# Substitutions in a minibinder against a truncated hemoglobin

The starting design was an 88-residue minibinder that laid its helices 1 and 4 against a group 1 truncated hemoglobin from Bailinhaonella thermotolerans. Every structure and outcome here came from prediction, and none was measured at the bench.

Target: MDLSVYERLGGSYTLARVIPHFYVRLLTDSALAGRLRGVDVGRLACRQLEFLGALMGGPPMGRDVDLAGAHRRLGITDGDFDRAVAHLAESLRAHGATAEEAEVVVECVGLFRDQIVSAPVDTA

Starting design: SELVNKILALVKFQINWLSKLNPKLGEKFKKIIDEAVDGADPDDIIKEILSVDPGTDDPLIKNIVKALKEIGVVFAKVLKKEREELAQ

Predicted structure:
Amino acid sequence: MDLSVYERLGGSYTLARVIPHFYVRLLTDSALAGRLRGVDVGRLACRQLEFLGALMGGPPMGRDVDLAGAHRRLGITDGDFDRAVAHLAESLRAHGATAEEAEVVVECVGLFRDQIVSAPVDTA
Amino acid sequence: SELVNKILALVKFQINWLSKLNPKLGEKFKKIIDEAVDGADPDDIIKEILSVDPGTDDPLIKNIVKALKEIGVVFAKVLKKEREELAQ
């Protein structure tokens, strides 16, 4: 029986380390920090723990999540998304994920790109 | 500042998770962070944070304490920088 990435890394307690580290990386990245203006990252951390847990093979989310509504007013571009996902991968690896495991999680998050990205690429 | 408050919220999030495993360690970190908010010297806060002994070999508790020390130090350093800027 293969353990899920969630179980192998230590479940919710590992995500409780990953998520604050992830948000600190976003807040200190000058290209992304402005997207978090007005965002209550403390409240989001709980929801992100549930979301990532489910993607990594942990318990399913106990309620519906409106990803589009949650991100609509942040103006996230495809480039912002790619940059944020790179930070997530680094935070996972800093907390015990292999490069392969981090890539799988990032790919799963990528399936939700269209719900998260709200601003089209501004290429005129 | 908004940055200080956001990092504080993340520190509090992690303290809550630690408290589920070990309420005494959670309360110890909460007191240190409350001192920082109440005006204590951030350099002293960094020393207090780094001095916390998990008191156990439980890897879950040790790992959360380590992670909390890391973001707690970031919080104190950002707080120090903000206070230095206001003192100008």
């Amino acid at each position: 029986m293969d353990l899920s990435v969630y179980e192998r890394l230590g479940g919710s307690y590992t995500l409780a380390r990953v998520i604050p580290h992830f948000y600190v990386r976003l807040l200190t990245d000058s290209a992304l920090a402005g997207r978090l203006r007005g965002v209550d990252v403390g409240r989001l951390a709980c929801r992100q723990l549930e979301f990532l847990g489910a993607l990594m093979g942990g318990p399913p989310m106990g309620r519906d999540v409106d990803l589009a509504g949650a991100h609509r007013r942040l103006g996230i571009t495809d480039g912002d998304f790619d940059r944020a996902v790179a930070h997530l991968a680094e935070s996972l690896r800093a907390h015990g994920a292999t490069a392969e495991e981090a890539e799988v999680v990032v790919e799963c998050v990528g399936l939700f790109r269209d719900q998260i990205v709200s601003a089209p690429v501004d290429t005129a | 500042s908004e940055l200080v408050n956001k990092i504080l919220a993340l520190v509090k999030f992690q303290i809550n998770w630690l408290s589920k495993l070990n309420p005494k360690l959670g309360e110890k970190f909460k007191k240190i962070i409350d001192e920082a908010v109440d005006g204590a010297d951030p350099d002293d806060i960094i020393k207090e944070i780094l001095s916390v002994d998990p008191g156990t070999d439980d890897p879950l508790i040790k790992n959360i304490v380590k992670a909390l020390k890391e973001i707690g130090v970031v919080f104190a350093k950002v707080l120090k920088k903000e206070r230095e800027e206001l003192a100008q």

Helix 1 made most of the contacts, running from the target's loop around Arg37, across a largely nonpolar patch at Pro20, to Tyr13. Helix 4 lay alongside, reaching the target's Tyr13, Arg17 and Val24. Each step below modified the binder's working design, meaning the best one so far.

## Lys6→Tyr/Leu10→Val

Lys6 lay against the target's Leu27, Leu36 and Val41 and hydrogen-bonded to the Leu36 backbone, while Leu10 touched target Pro20, Tyr23 and Val41. The variant was a poorer predicted binder, with no reliable pose. A rigid ring may not replace lysine's flexible reach, and valine is shorter than leucine, but neither can be blamed individually.

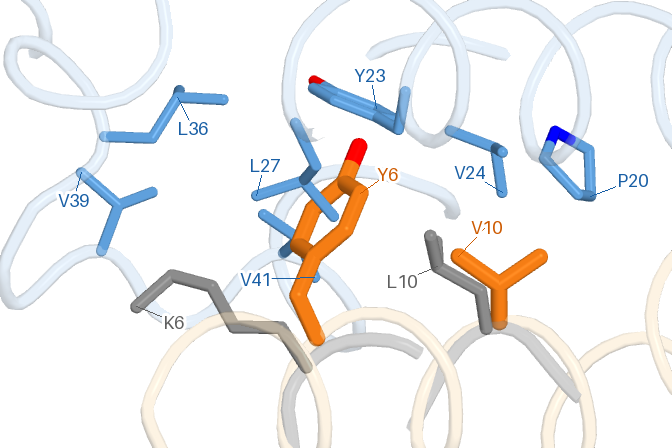
Lys6→Tyr/Leu10→Val laid onto the earlier pose near target Pro20, Leu27, Leu36 and Val41, with old side chains gray, new ones orange and target residues blue. Throughout, dashed lines are the polar contacts of just the one model drawn; the text counts only contacts that most of the models share.

## Leu10→Phe/Leu21→Met

Leu10 occupied the target's Pro20 patch, and Leu21 rested on target Tyr13. This pair came out behind in the prediction and could not be placed confidently. Both replacements were hydrophobic, so shape may have mattered more than greasiness.

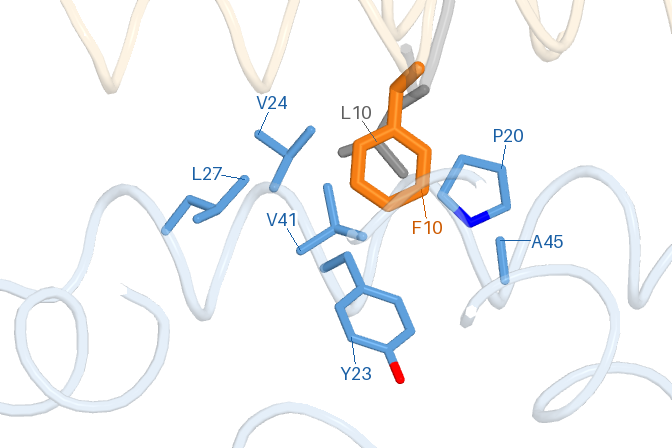
Leu10→Phe beside target Pro20, Tyr23 and Val41.

## Leu21→Asn

Leu21's only partner was target Tyr13. With asparagine there, the design scored about level and was not kept. Asn21 still touched the ring and added a hydrogen bond to Tyr13, while the binder's Ile64 lost contact with that residue. The gain and loss may have cancelled.

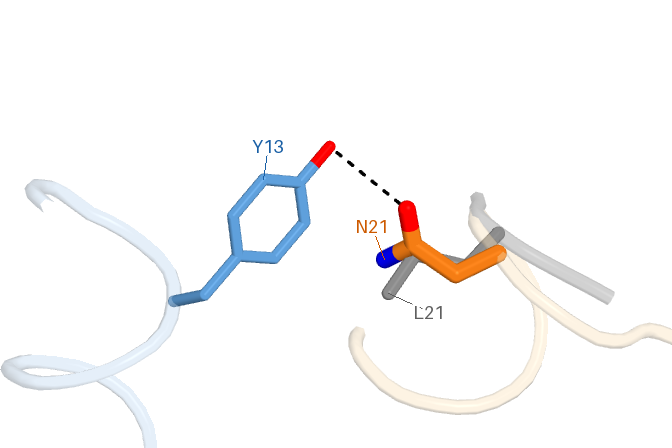
Leu21→Asn next to target Tyr13.

## Glu2→Lys/Lys20→Ile

Glu2 leaned on target Arg37 and hydrogen-bonded to the Gly38 backbone, whereas Lys20 only grazed target Tyr13. The variant scored below the working design, and its pose was uncertain. A positive charge beside Arg37 is a plausible cause, though it was not tested alone.

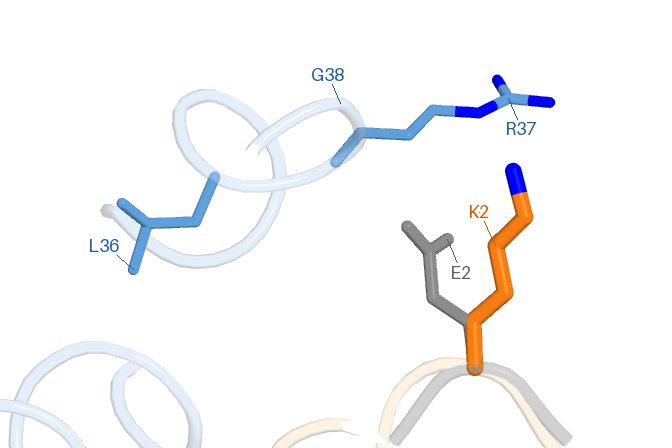
Glu2→Lys near target Leu36, Arg37 and Gly38.

## Glu2→Gly/Leu10→Gly

This step removed the side chains meeting the target's Arg37 loop and Pro20 patch. The result was a poorer predicted binder without a dependable pose. Glycine offers little packing surface and tends to loosen helices, which could have mattered at either site.

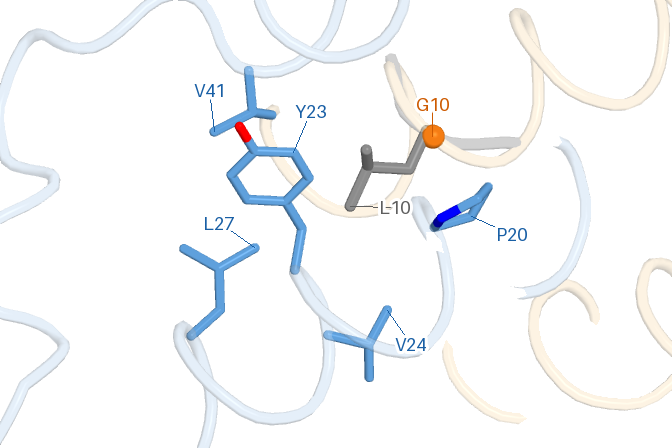
Leu10→Gly laid onto the earlier pose, facing target Pro20, Tyr23 and Val41.

## Phe13→Tyr

The binder's Phe13 sat among target Ala16, Pro20, Ala45 and Cys46. Tyrosine came out behind in the prediction, leaving the placement unresolved. Its extra hydroxyl probably found too little room, or no partner, in this nonpolar spot.

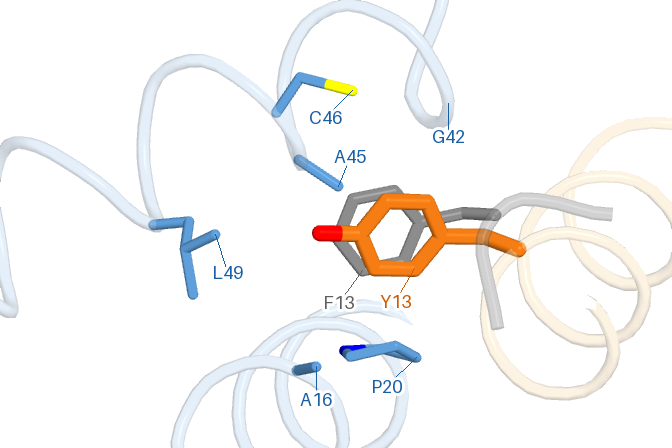
Phe13→Tyr among target Ala16, Pro20, Ala45 and Cys46.

## Glu2→Ser

Here the residue touching target Arg37 and Gly38 changed alone. The design scored below the working design, again without a trustworthy pose. Serine lacks glutamate's length and charge, and either might be needed at this loop, consistent with the lysine and glycine variants.

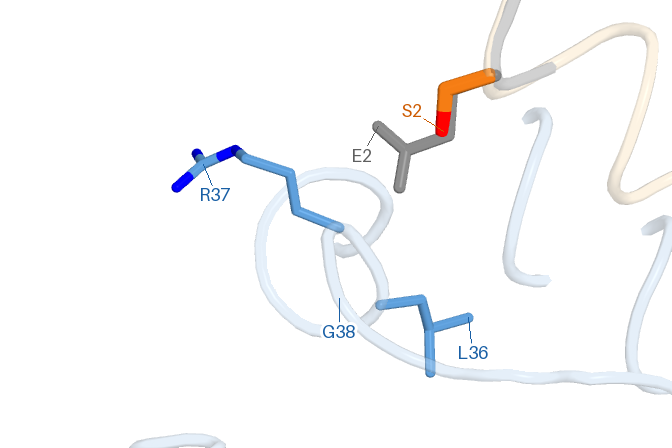
Glu2→Ser beside target Arg37 and Gly38.

## Ala67→Asp

Ala67, on helix 4, touched target Arg17. Aspartate made a better predicted binder and became part of the working design. Asp67 kept that contact, formed a salt bridge with Arg17 and hydrogen-bonded to target His95. The carboxylate likely helped by pairing with polar groups that a methyl could not satisfy.

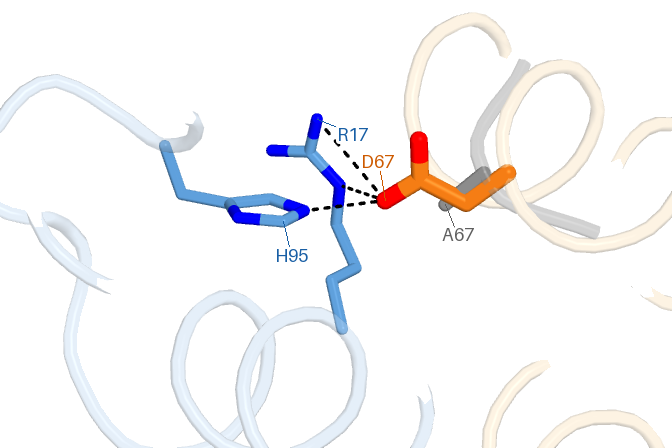
Ala67→Asp with target Arg17 and His95.

## Leu60→Glu/Asn63→Gly

Leu60 lay against target Tyr13, and Asn63 against target Arg17. The pair came out ahead in the prediction, and both were carried forward. Glu60 still touched Tyr13, the backbone of Gly63 hydrogen-bonded to Arg17, and the binder's Leu10 picked up target Val24. Removing a side chain may have let the arginine approach the backbone, and added negative charge may have suited it, but the contributions cannot be separated.

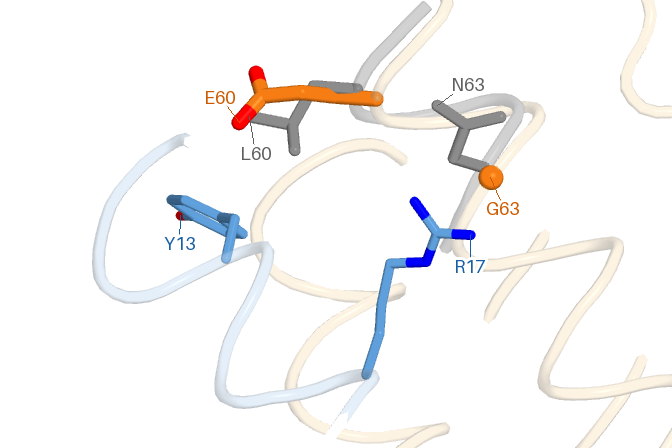
Leu60→Glu/Asn63→Gly beside target Tyr13 and Arg17.

## Ile64→Leu/Lys77→Glu

Ile64 now contacted only target Arg17, and Lys77 had no lasting partner on the target. The variant scored above the working design and replaced it. Leu64 stayed against Arg17 and Glu77 remained off the interface. Meanwhile the binder's Lys66 came close to the like-charged Arg17, and Leu10 lost Val24. These contacts do not explain the gain, though leucine's greater helix propensity or the altered overall charge might.

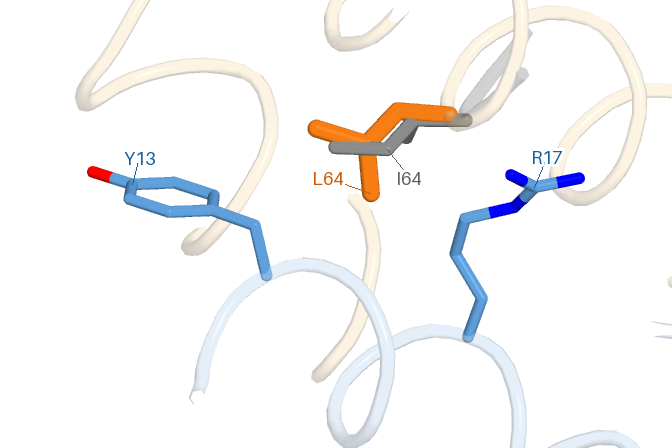
Ile64→Leu near target Tyr13 and Arg17.

## Trp17→Pro

Trp17 spread across the target's Ser12, Tyr13, Ala16 and Leu49. Proline made a far poorer predicted binder. It merely brushed Ala16, and the binder's Phe13 lost its own contact with that residue, although Leu10 regained Val24. Losing the broad indole surface and straining helix 1 probably both contributed.

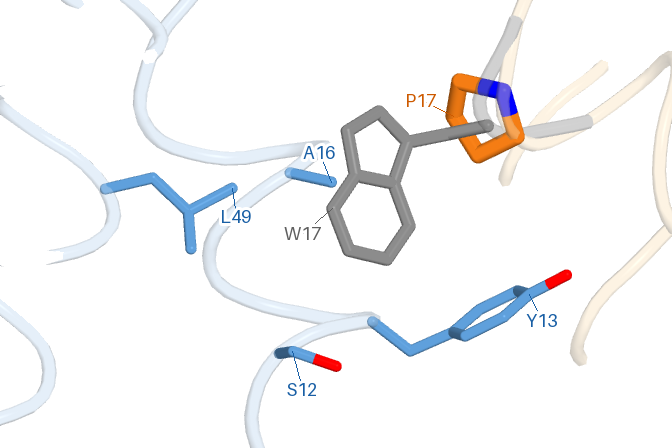
Trp17→Pro facing target Ser12, Tyr13, Ala16 and Leu49.

## Lys6→Arg

By now Lys6 touched target Leu27 and Val41 and hydrogen-bonded to the backbones of Leu36 and Val39. Arginine came out behind in the prediction. It kept the nonpolar contacts and the Leu36 bond, and Leu10 reached Val24, but the Val39 bond disappeared and Arg6 pressed against target Arg37. The bulkier charged tip apparently fitted this loop less well.

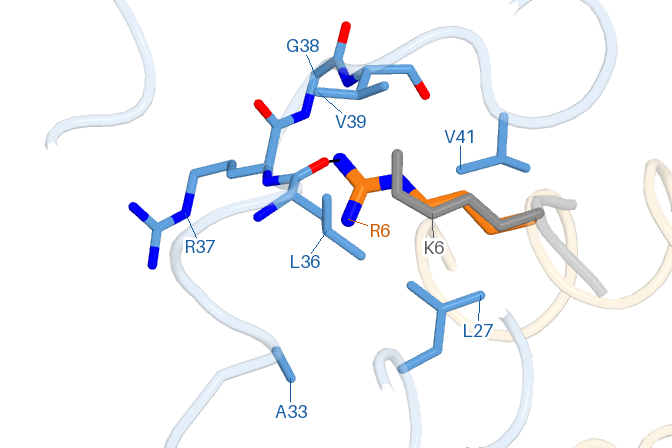
Lys6→Arg among target Leu27, Leu36, Arg37, Val39 and Val41.

## Gln14→Leu/Lys20→Gly

Gln14 hydrogen-bonded to the backbone of target Ala16, and Lys20 lightly touched target Tyr13. The variant scored below the working design. Leu14 traded the bond for contact with target Arg17 and Pro20, Gly20 made no stable contact, and the binder's Ile71 reached Pro20. The lost hydrogen bond, a glycine within the helix, or both may have outweighed the extra packing.

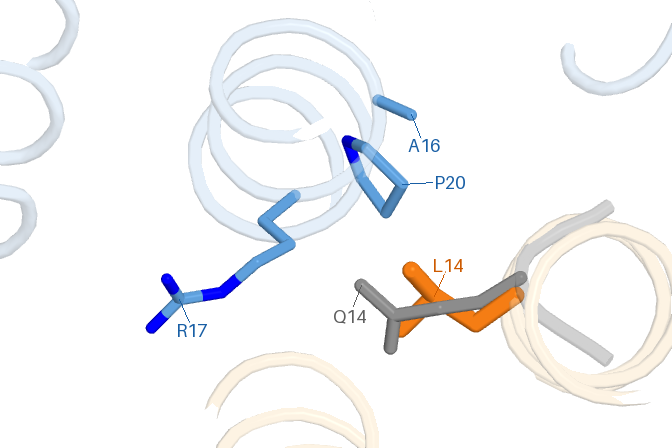
Gln14→Leu near target Ala16, Arg17 and Pro20.

## Ile71→Leu

Ile71, on helix 4, rested on target Val24. Leucine gave a better predicted binder and was retained. Leu71 only skimmed target Pro20 and Val24, so the contacts offer no clear explanation. Leucine may simply have suited the helix better.

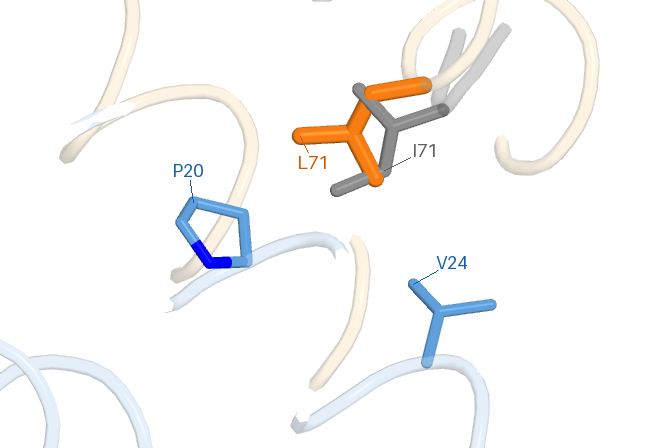
Ile71→Leu beside target Pro20 and Val24.

## Lys20→Glu

In the current working design, Lys20 lay against target Tyr13. Reversing its charge left the prediction essentially unchanged, so lysine stayed. Glu20 hydrogen-bonded to Tyr13, apparently an even exchange for the packing it replaced.

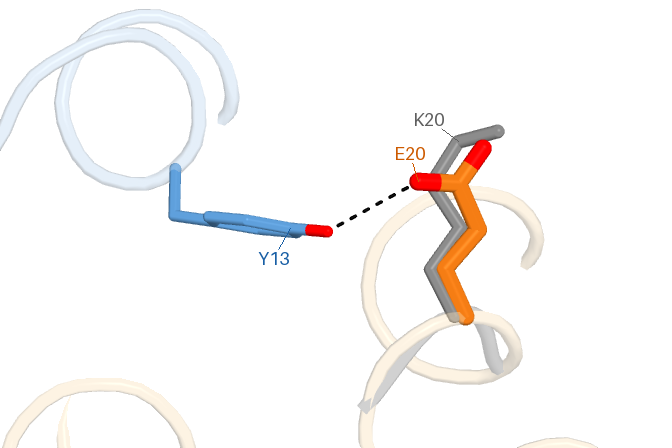
Lys20→Glu next to target Tyr13.

## Lys6→Gln/Trp17→Pro

Lys6 held the backbone of target Leu36 and Val39 while touching Leu27 and Val41, and Trp17 covered the target's Ser12, Tyr13, Ala16 and Leu49. The pair came out far behind in the prediction. Gln6 preserved lysine's contacts, but Pro17 reached only Ala16. The binder's Gln14 lost its hydrogen bond and Lys20 left Tyr13, though Leu71 settled onto Val24. Since proline alone had caused a large drop, it was the likely cause here, leaving glutamine's effect unknown.

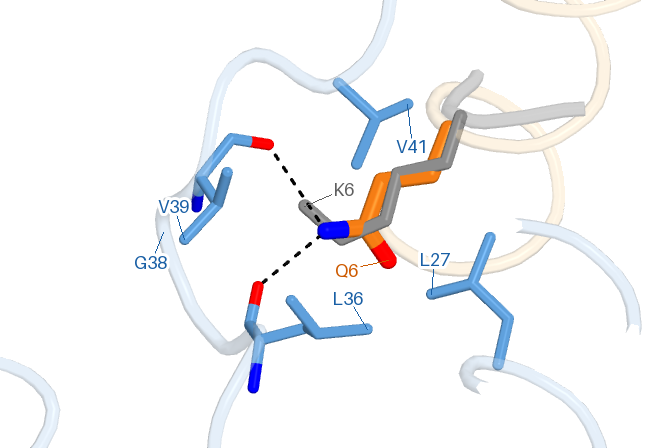
Lys6→Gln with target Leu27, Leu36, Val39 and Val41.

## The resulting design

The best design carried Leu60→Glu/Asn63→Gly/Ile64→Leu/Ala67→Asp/Ile71→Leu/Lys77→Glu, all on helix 4. It was a far better predicted binder than the start, with a confidently modelled interface.

Final design: SELVNKILALVKFQINWLSKLNPKLGEKFKKIIDEAVDGADPDDIIKEILSVDPGTDDPEIKGLVKDLKELGVVFAEVLKKEREELAQ

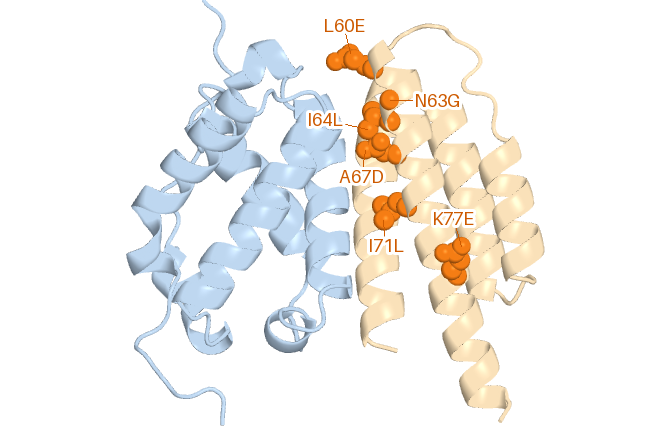
The final complex, with the target pale blue, the binder pale orange and side chains that differ from the start as orange spheres.

## What this target wants from a binder

The predictions favored keeping helix 1 as the main contact surface. That meant tryptophan at binder position 17 over target Tyr13 and Leu49, phenylalanine at 13 near target Ala45 and Cys46, and Glu2 and Lys6 at the target's Arg37 loop. Leu10 on the target's Pro20 patch and Gln14 at its Ala16 backbone also looked worth keeping, although they were only changed in pairs.

On helix 4, the predictions favored aspartate at 67, facing target Arg17 and His95, and leucine at 71. Glu60 with Gly63, and Leu64 with Glu77, were supported only as pairs. Binder positions 20 and 21 accepted polar replacements, but their new hydrogen bonds to target Tyr13 brought no predicted gain.

The substitutions the predictions disfavored on their own were serine at 2, arginine at 6, tyrosine at 13 and, most strongly, proline at 17.